An arginine on one strand of the target offers a binder three things at once: a positive charge, a long aliphatic stem to pack against, and backbone groups for hydrogen bonding. The target is a FeoA-like domain-containing protein from Eggerthellaceae, of a family associated with ferrous iron transport, and the binder is a nanobody. All structures and binding effects described here are computed, not measured.

Target sequence: MGDEVMVLSEVKKNGVYHVKHLDGSDDLNRHLENLGFVPGESVTVVSRIAGNVIVNVKGSRVALSSELARNIVI

Starting nanobody: QVQLQESGGGLVAAGGSLRLSCAASGNIASFISVGWYRQAPGKERELVASIQRNGQINYADSVKGRFTISRDNAKNTVYLAMASLKPEDTAVYYCAADVTLSPLELAGIYRLIQYWGQGTQVTVSS

A model of the two together, with the target as the first chain:
Amino acid sequence: MGDEVMVLSEVKKNGVYHVKHLDGSDDLNRHLENLGFVPGESVTVVSRIAGNVIVNVKGSRVALSSELARNIVI
Amino acid sequence: QVQLQESGGGLVAAGGSLRLSCAASGNIASFISVGWYRQAPGKERELVASIQRNGQINYADSVKGRFTISRDNAKNTVYLAMASLKPEDTAVYYCAADVTLSPLELAGIYRLIQYWGQGTQVTVSS
């Protein structure tokens, strides 16, 4: 069993996670980075429903759809 | 600006039932989420139950099967029906809502602001 990739849409528990990298298009990655989703940054998951997440990152409270959250590797 | 007002807390014997209400000044059908959190002394505030705008409901594992969240959009009110109450359910219960501050227009990302009520005490005696 090698290292398994886990994306933000797959988290099972609320809590603090850290960004490893982003897997989206260049435009999406740039927007996510501007919100604070950069390698090493803490992301606090505060609510989860069906892969959609509400998180705190860099002092902002943000709702992400599952489609976008799956681009954030943790 | 959204205001949230909880009511319905009190003292209840273990095994008993209680219904909390949260009246909102805004249109609750438009909130990204609305729900209930609780905080016991010395513990972190935890999510109890929430309803997303699309109607999806989430419960903390510790309350599944005992608590039921519902909303009445016409009355702008969210309810938490609590049954089979246990002493460990003793806490201050807060209504909270996540409301879009502004859409970011990149599909699926919303910047939010969170509003909180003042809390209502629930005490479950053994």
């Amino acid at each position: 069993m090698g290292d398994e990739v886990m994306v933000l849409s797959e988290v099972k528990k609320n809590g603090v996670y850290h960004v490893k990298h982003l897997d989206g298009s260049d435009d999406l990655n740039r927007h996510l980075e501007n919100l604070g989703f950069v390698p090493g940054e803490s992301v606090t998951v505060v609510s989860r429903i069906a892969g959609n997440v509400i998180v705190n990152v860099k002092g902002s409270r943000v709702a992400l759809s599952s489609e976008l959250a799956r681009n954030i590797v943790i | 600006q959204v205001q949230l007002q909880e009511s319905g807390g009190g003292l209840v014997a273990a095994g008993g039932s209680l219904r909390l209400s949260c009246a909102a000044s805004g249109n609750i059908a438009s909130f990204i989420s609305v729900g209930w959190y609780r905080q016991a002394p010395g513990k972190e505030r935890e999510l109890v139950a929430s309803i997303q705008r699309n109607g999806q409901i989430n419960y903390a594992d510790s309350v599944k099967g005992r608590f039921t969240i519902s909303r009445d959009n016409a009355k702008n009110t969210v309810y938490l029906a609590m049954a089979s109450l246990k002493p460990e359910d003793t806490a201050v219960y807060y209504c909270a809502a996540d409301v879009t501050l502004s859409p970011l227009e990149l599909a699926g990302i919303y910047r939010l602001i969170q509003y909180w009520g003042q809390g209502t005490q629930v005490t479950v005696s053994s």

Numbering is sequential along each chain and follows no antibody scheme. The arginine is target R61, and the binder's CDR3 loop initially runs along its strand as far as S65, also reaching helical residues H31, L35 and L68. The binder's CDR2 rests on target I49. Each variant is built from and compared with the incumbent, the best design so far.

## Variant 1

Q56→F/I109→F is predicted to be harmful. In the incumbent, Q56 of CDR2 lies against target I49, while I109 of CDR3 sits among target L35, L64 and L68. The variant cannot be placed reliably, so its contacts are unknown. Phenylalanine suits greasy surroundings, but its rigid ring may be too bulky at either position.

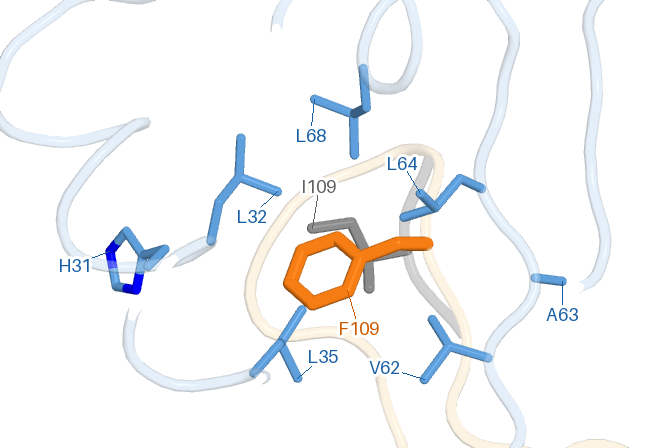
Binder I109→F near target L35, L64 and L68, with the old side chain gray, the new one orange and target residues blue. Throughout, dashed lines are the polar contacts of just the one model drawn; the text counts only contacts that most of the models share.

## Variant 2

With I109→V/L112→K, the modelled interaction gets weaker, and no dependable complex emerges. Valine shortens the side chain facing the target's leucines. Binder L112 normally covers target I54, R61, V62 and A63, with a backbone hydrogen bond to R61. Lysine would bring positive charge onto this largely nonpolar patch, beside an arginine.

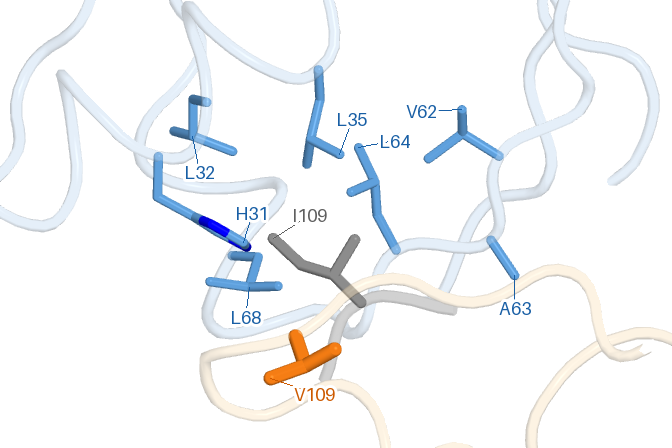
Binder I109→V with target L35, L64 and L68.

## Variant 3

The calculation disfavors L104→N/G108→A, both in CDR3, and leaves the binder's position uncertain. L104 has no lasting target contact to lose, whereas G108 makes a backbone hydrogen bond to target S65. Glycine permits backbone angles and close approaches that even a methyl group can hinder, which may matter here.

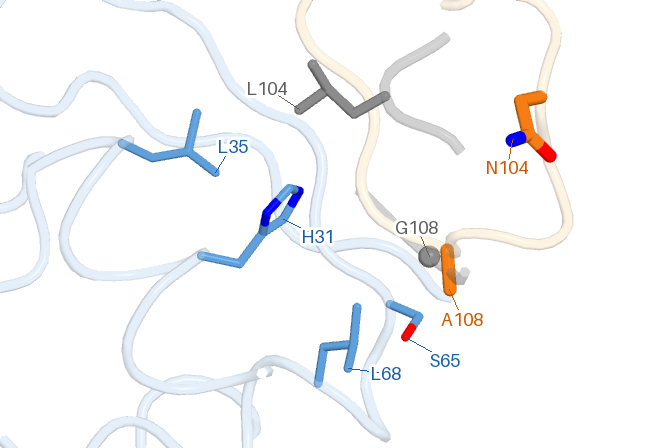
Binder G108→A/L104→N with target H31, L35, S65 and L68.

## Variant 4

S33→T/D98→Y is predicted to be deleterious. S33 of CDR1 only grazes target I54, but D98 of CDR3 forms a salt bridge with target R61. Tyrosine cannot supply that negative charge, a plausible cause, although the variant's arrangement is too uncertain to inspect.

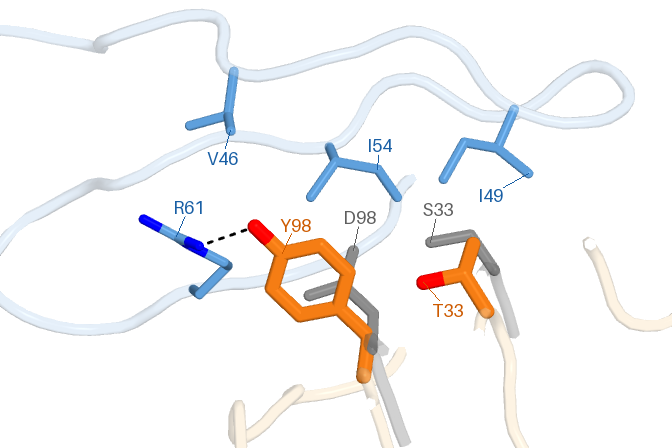
Binder D98→Y/S33→T with target I49, I54 and R61.

## Variant 5

Predicted binding is reduced by D98→G/I109→V, with no trustworthy binding mode. Glycine removes the carboxylate that pairs with target R61, and valine offers less surface to the leucine cluster. Both positions have appeared in earlier losses, but never alone, so their shares cannot be separated.

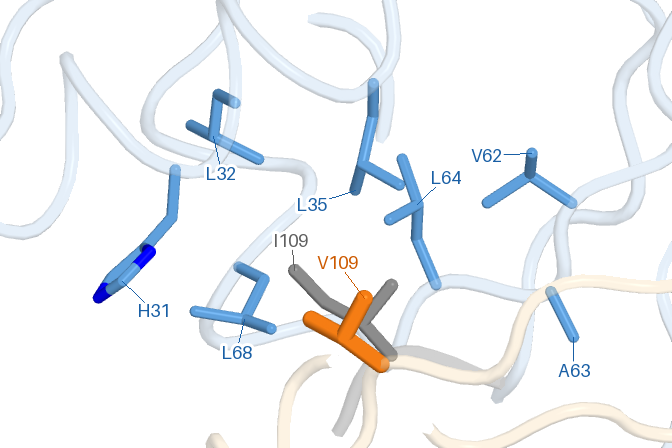
Binder I109→V with target L35, L64 and L68.

## Variant 6

I109→L/L112→I is disfavored by the calculation, which finds no convincing placement. These substitutions preserve size and hydrophobicity, changing only where each side chain branches. The inference is that the target's leucine cluster, the patch by target I54, or both, select for shape as well as greasiness.

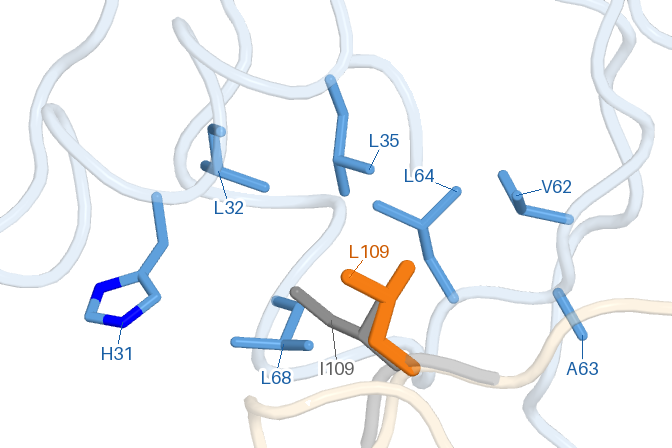
Binder I109→L with target L35, L64 and L68.

## Variant 7

I32→V/S33→G is predicted to be neutral, and the incumbent stays. Both CDR1 residues brush target I54, and their smaller replacements make no persistent contact. Such glancing contacts apparently contribute little.

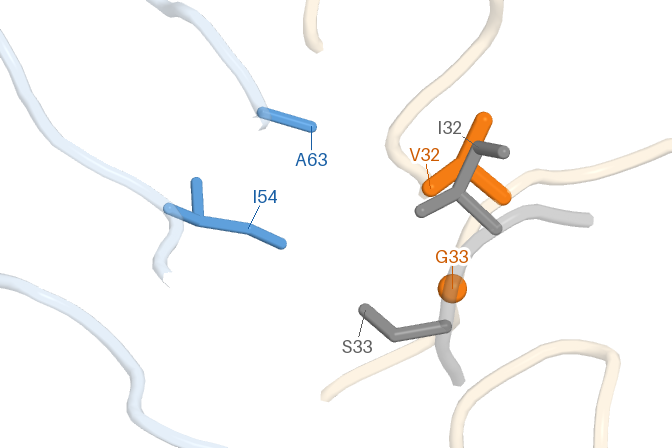
Binder I32→V/S33→G with target I54 and A63.

## Variant 8

A107→P/Y110→T is predicted to be helpful and becomes the incumbent. P107 skims target L68, as alanine did. T110 gives up tyrosine's packing on target A63 but keeps the backbone hydrogen bond to it, so the ring appears dispensable.

The contacts do not explain the gain. Proline restricts the backbone and threonine favors extended strands, so the pair may help CDR3 hold its bound shape.

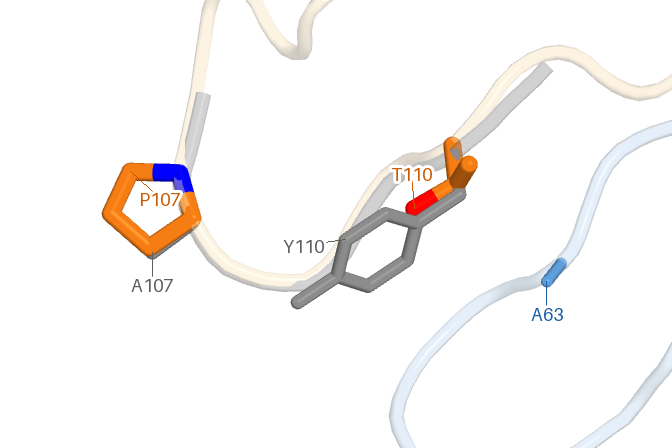
Binder Y110→T/A107→P with target A63.

## Variant 9

The modelled interaction gets stronger with Q56→A/L106→Y, and both substitutions carry forward. Binder L106 packs against target H31 alone, while Y106 reaches L28, H31 and L68. A broad ring with a polar tip suits this mixture of leucines and histidine. Meanwhile, alanine at 56 retains only a light touch on target I49. The wider helical contact is the likelier source of the gain, though it is not tested separately.

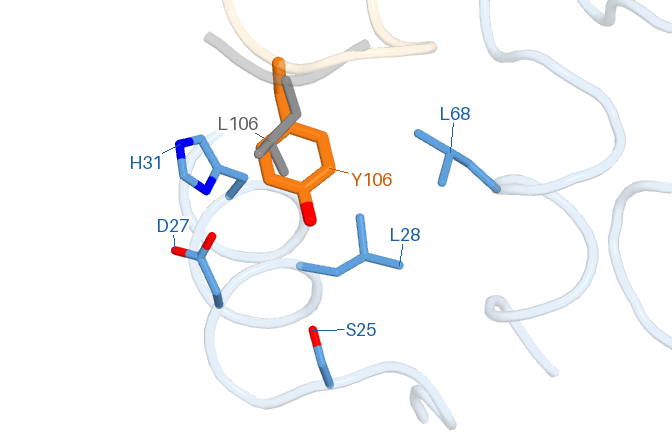
Binder L106→Y with target D27, L28, H31 and L68.

## Variant 10

L104→P/R111→D is predicted to be strongly deleterious, and the complex is no longer well defined. Binder L104 makes no regular target contact, but proline could alter the loop's path. Binder R111 lies against target L35, probably through its aliphatic stem, which the short, oppositely charged aspartate lacks.

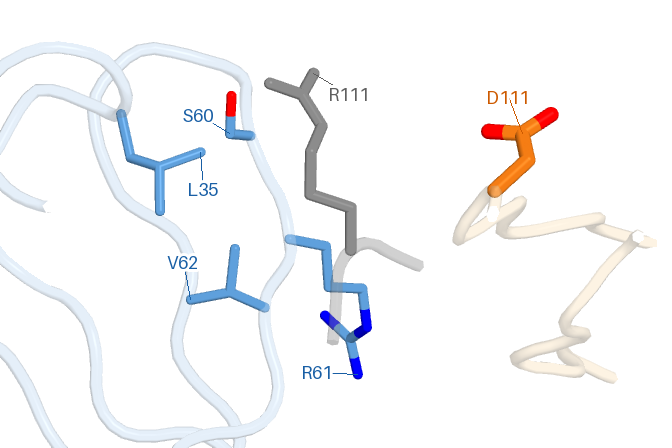
Binder R111→D, laid onto the incumbent's pose, with target L35, S60, R61 and V62.

## Variant 11

The calculation favors I32→F/N58→D/E105→R, making it the new incumbent. Binder I32 has no consistent contact at this stage, whereas F32 packs on target I54 and A63, nonpolar strand residues well suited to a ring. D58 of CDR2 settles against target I49, which asparagine only grazed. R105 of CDR3, like the glutamate before it, just brushes target H31.

Elsewhere, binder Q52 gains a hydrogen bond to target N52, binder L104 meets target L35, and binder L112 loses its packing on target V62. The gain belongs to the three substitutions together.

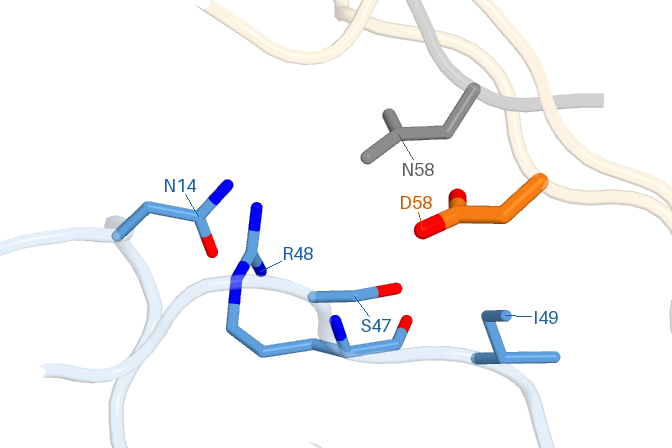
Binder N58→D with target N14, S47, R48 and I49.

## Variant 12

G108→D/L112→I sharply reduces predicted binding and leaves no credible docked structure. Aspartate adds bulk and charge where the binder's backbone bonds to target S65. Isoleucine moves a branch next to the backbone that bonds to target R61, and may fit less well over target I54 and A63. Either could disturb the strand pairing.

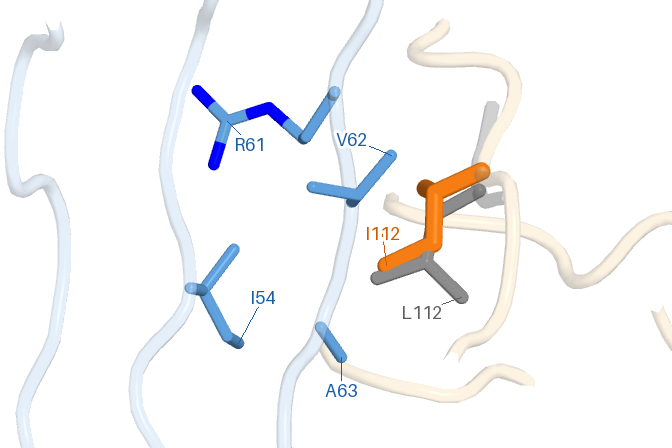
Binder L112→I with target I54, R61, V62 and A63.

## Variant 13

Q52→S/I57→T, both in CDR2, is predicted to be beneficial and is kept. S52 still packs on target I49 but lacks glutamine's hydrogen bond to target N52. Position 57 stays off the interface. Binder F32 now reaches target N52, and binder A56 meets target A50, while binder D58 loses its packing on I49. A smaller residue at 52 may let the neighboring loops settle closer, offsetting the lost bond.

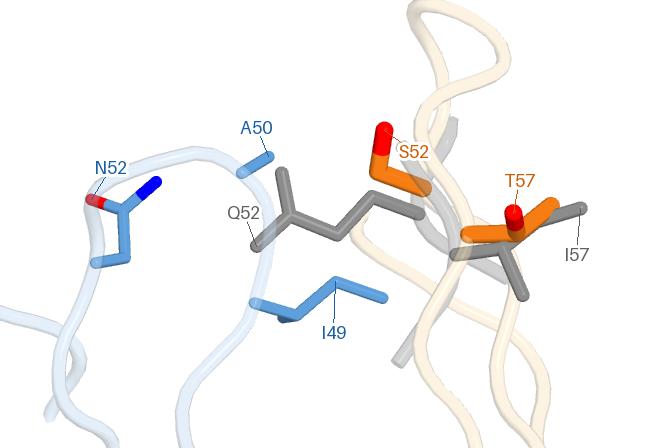
Binder Q52→S/I57→T with target I49, A50 and N52.

## Variant 14

Predicted binding is essentially unchanged by R111→D/I113→R, so the incumbent stands. Binder R111 now only skims target L35, S60, R61 and V62, and aspartate keeps those faint contacts except S60. Position 113 makes no stable contact either way, while binder R105 gains packing on target L35. Aspartate at 111 can thus be tolerated, perhaps because the new arginine at 113 restores the loop's charge.

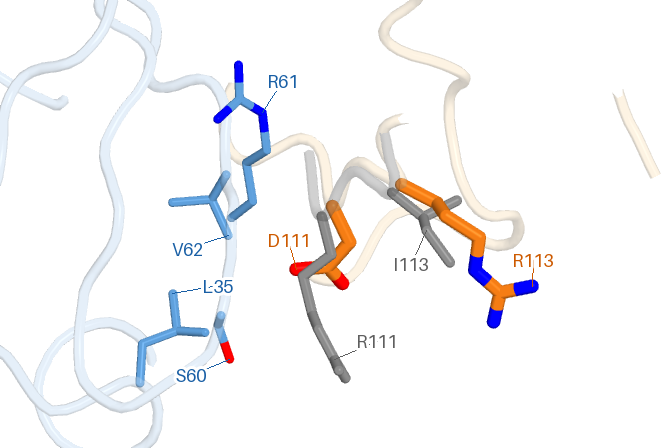
Binder R111→D/I113→R with target L35, S60, R61 and V62.

## Variant 15

With Y106→L/Q114→E, the modelled interaction gets much weaker and the binder's placement becomes unreliable. The reversion removes a ring that by now spans target D27, L28, H31 and L68. Binder Q114 packs on target R61, and although glutamate might seem a natural partner, it also adds charge near binder D98, which already pairs with that arginine. The result agrees with a role for the tyrosine without proving it.

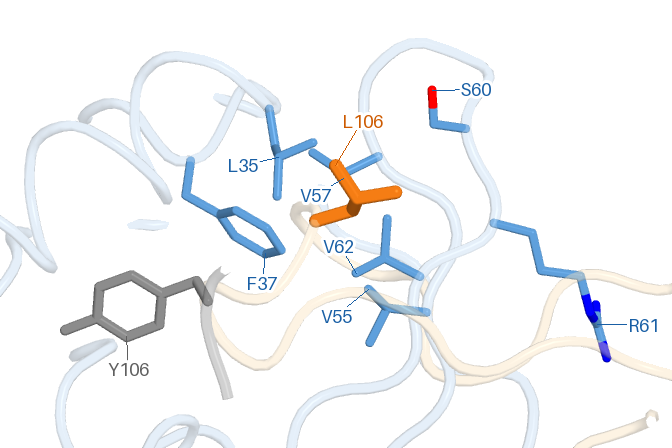
Binder Y106→L, laid onto the incumbent's pose, with target residues including L35, F37, R61 and V62.

## Variant 16

P107→L/L112→V is predicted to be very harmful. Binder V112 keeps the backbone bond and packing with target R61, but loses leucine's contacts with target I54 and A63. Binder L107 loses proline's slight touch on target L68, along with its backbone restraint. The hydrogen bond survives a large predicted loss, suggesting that side-chain reach, loop rigidity or both also count.

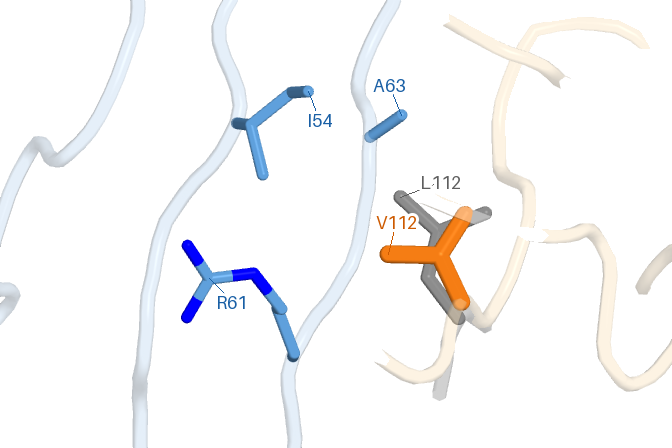
Binder L112→V with target I54, R61 and A63.

## Variant 17

The calculation strongly disfavors N54→G/S102→G/R111→D and yields no secure binding geometry. Binder N54 in CDR2 and S102 in CDR3 have no sustained target contacts, and R111 has only light ones around target L35 and R61, so contacts explain little. The glycines may loosen the loops, and the charge reversal has no compensating arginine this time.

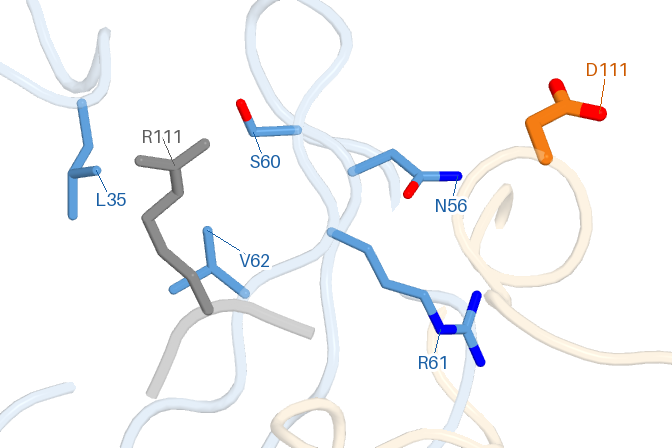
Binder R111→D, laid onto the incumbent's pose, with target L35, S60, R61 and V62.

## Variant 18

Predicted binding is improved by R53→S/L104→P, which becomes the incumbent. Neither binder position holds a steady target contact before or after, but binder I109 gains packing on target L32. The effect is presumably indirect, perhaps through loop shape. Proline at 104 is therefore acceptable here, and its loss in variant 10 may reflect the accompanying R111→D or the different background.

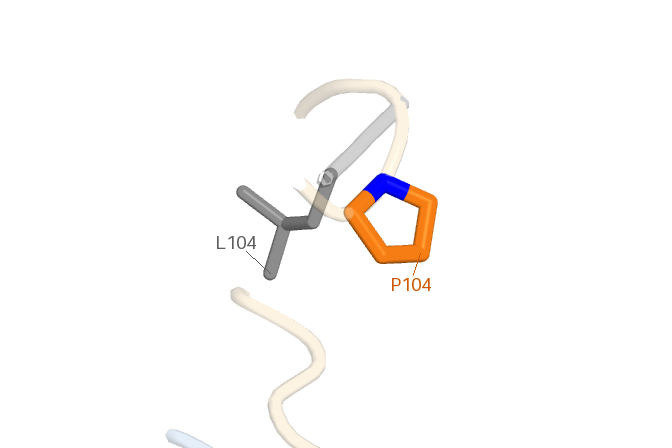
Binder L104→P, with no target residue close enough to be drawn.

## Variant 19

V34→I/R111→D is predicted to be deleterious. Binder position 34 stays clear of the target. Binder R111 packs on target L35 in the incumbent, whereas aspartate merely grazes target R61 and V62. Binder R105 and I109 pick up L35, and binder L112 regains target V62, yet these additions do not rescue the variant. The arginine's stem or charge may be missed, though the larger residue at 34 could also contribute.

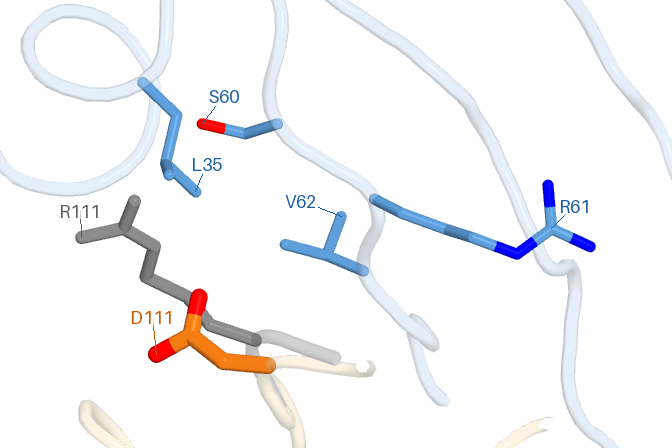
Binder R111→D with target L35, S60, R61 and V62.

## The design and its target

The best design overall is variant 18, which accumulates the substitutions of variants 8, 9, 11, 13 and 18. Its predicted binding is far better than that of the starting nanobody, and its interface is modelled with confidence.

Final sequence: QVQLQESGGGLVAAGGSLRLSCAASGNIASFFSVGWYRQAPGKERELVASISSNGATDYADSVKGRFTISRDNAKNTVYLAMASLKPEDTAVYYCAADVTLSPPRYPGITRLIQYWGQGTQVTVSS

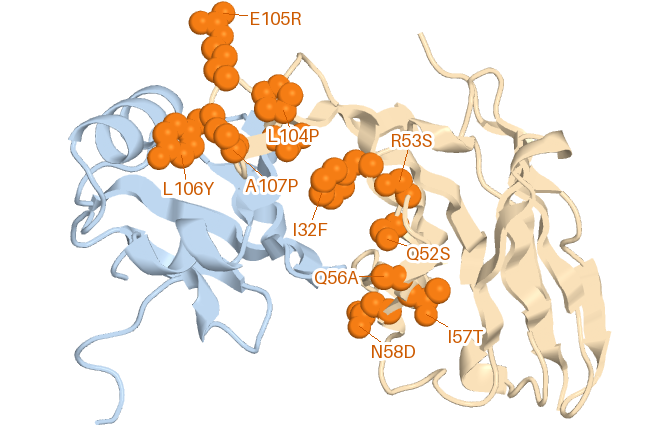
The whole final complex, with the target pale blue, the binder pale orange and side chains that differ from the start as orange spheres.

The predictions favor a CDR3 that pairs with the target's strand, through backbone hydrogen bonds from binder G108, T110 and L112 to target S65, A63 and R61, respectively. Target R61 is also held by the carboxylate of D98 and the neutral side chain of Q114. On the target's helical side, the favored binder residues are a broad aromatic at 106 over D27, L28, H31 and L68, isoleucine at 109 among L32, L64 and L68, and a long arginine at 111 against L35.

Over target I54, the calculation prefers leucine at binder 112 and phenylalanine at binder 32, which also covers target N52 and A63. Small CDR2 residues at 52 and 56 suit target I49 and A50, and prolines at binder 104 and 107 accompany predicted gains.

Because substitutions always come in groups, the cautions apply to combinations more firmly than to single residues. The predictions argue against removing the binder's charge at 98, adding a side chain at 108, shrinking the ring at 106, placing an uncompensated aspartate at 111, or reshaping I109 and L112, even with closely related hydrophobic residues.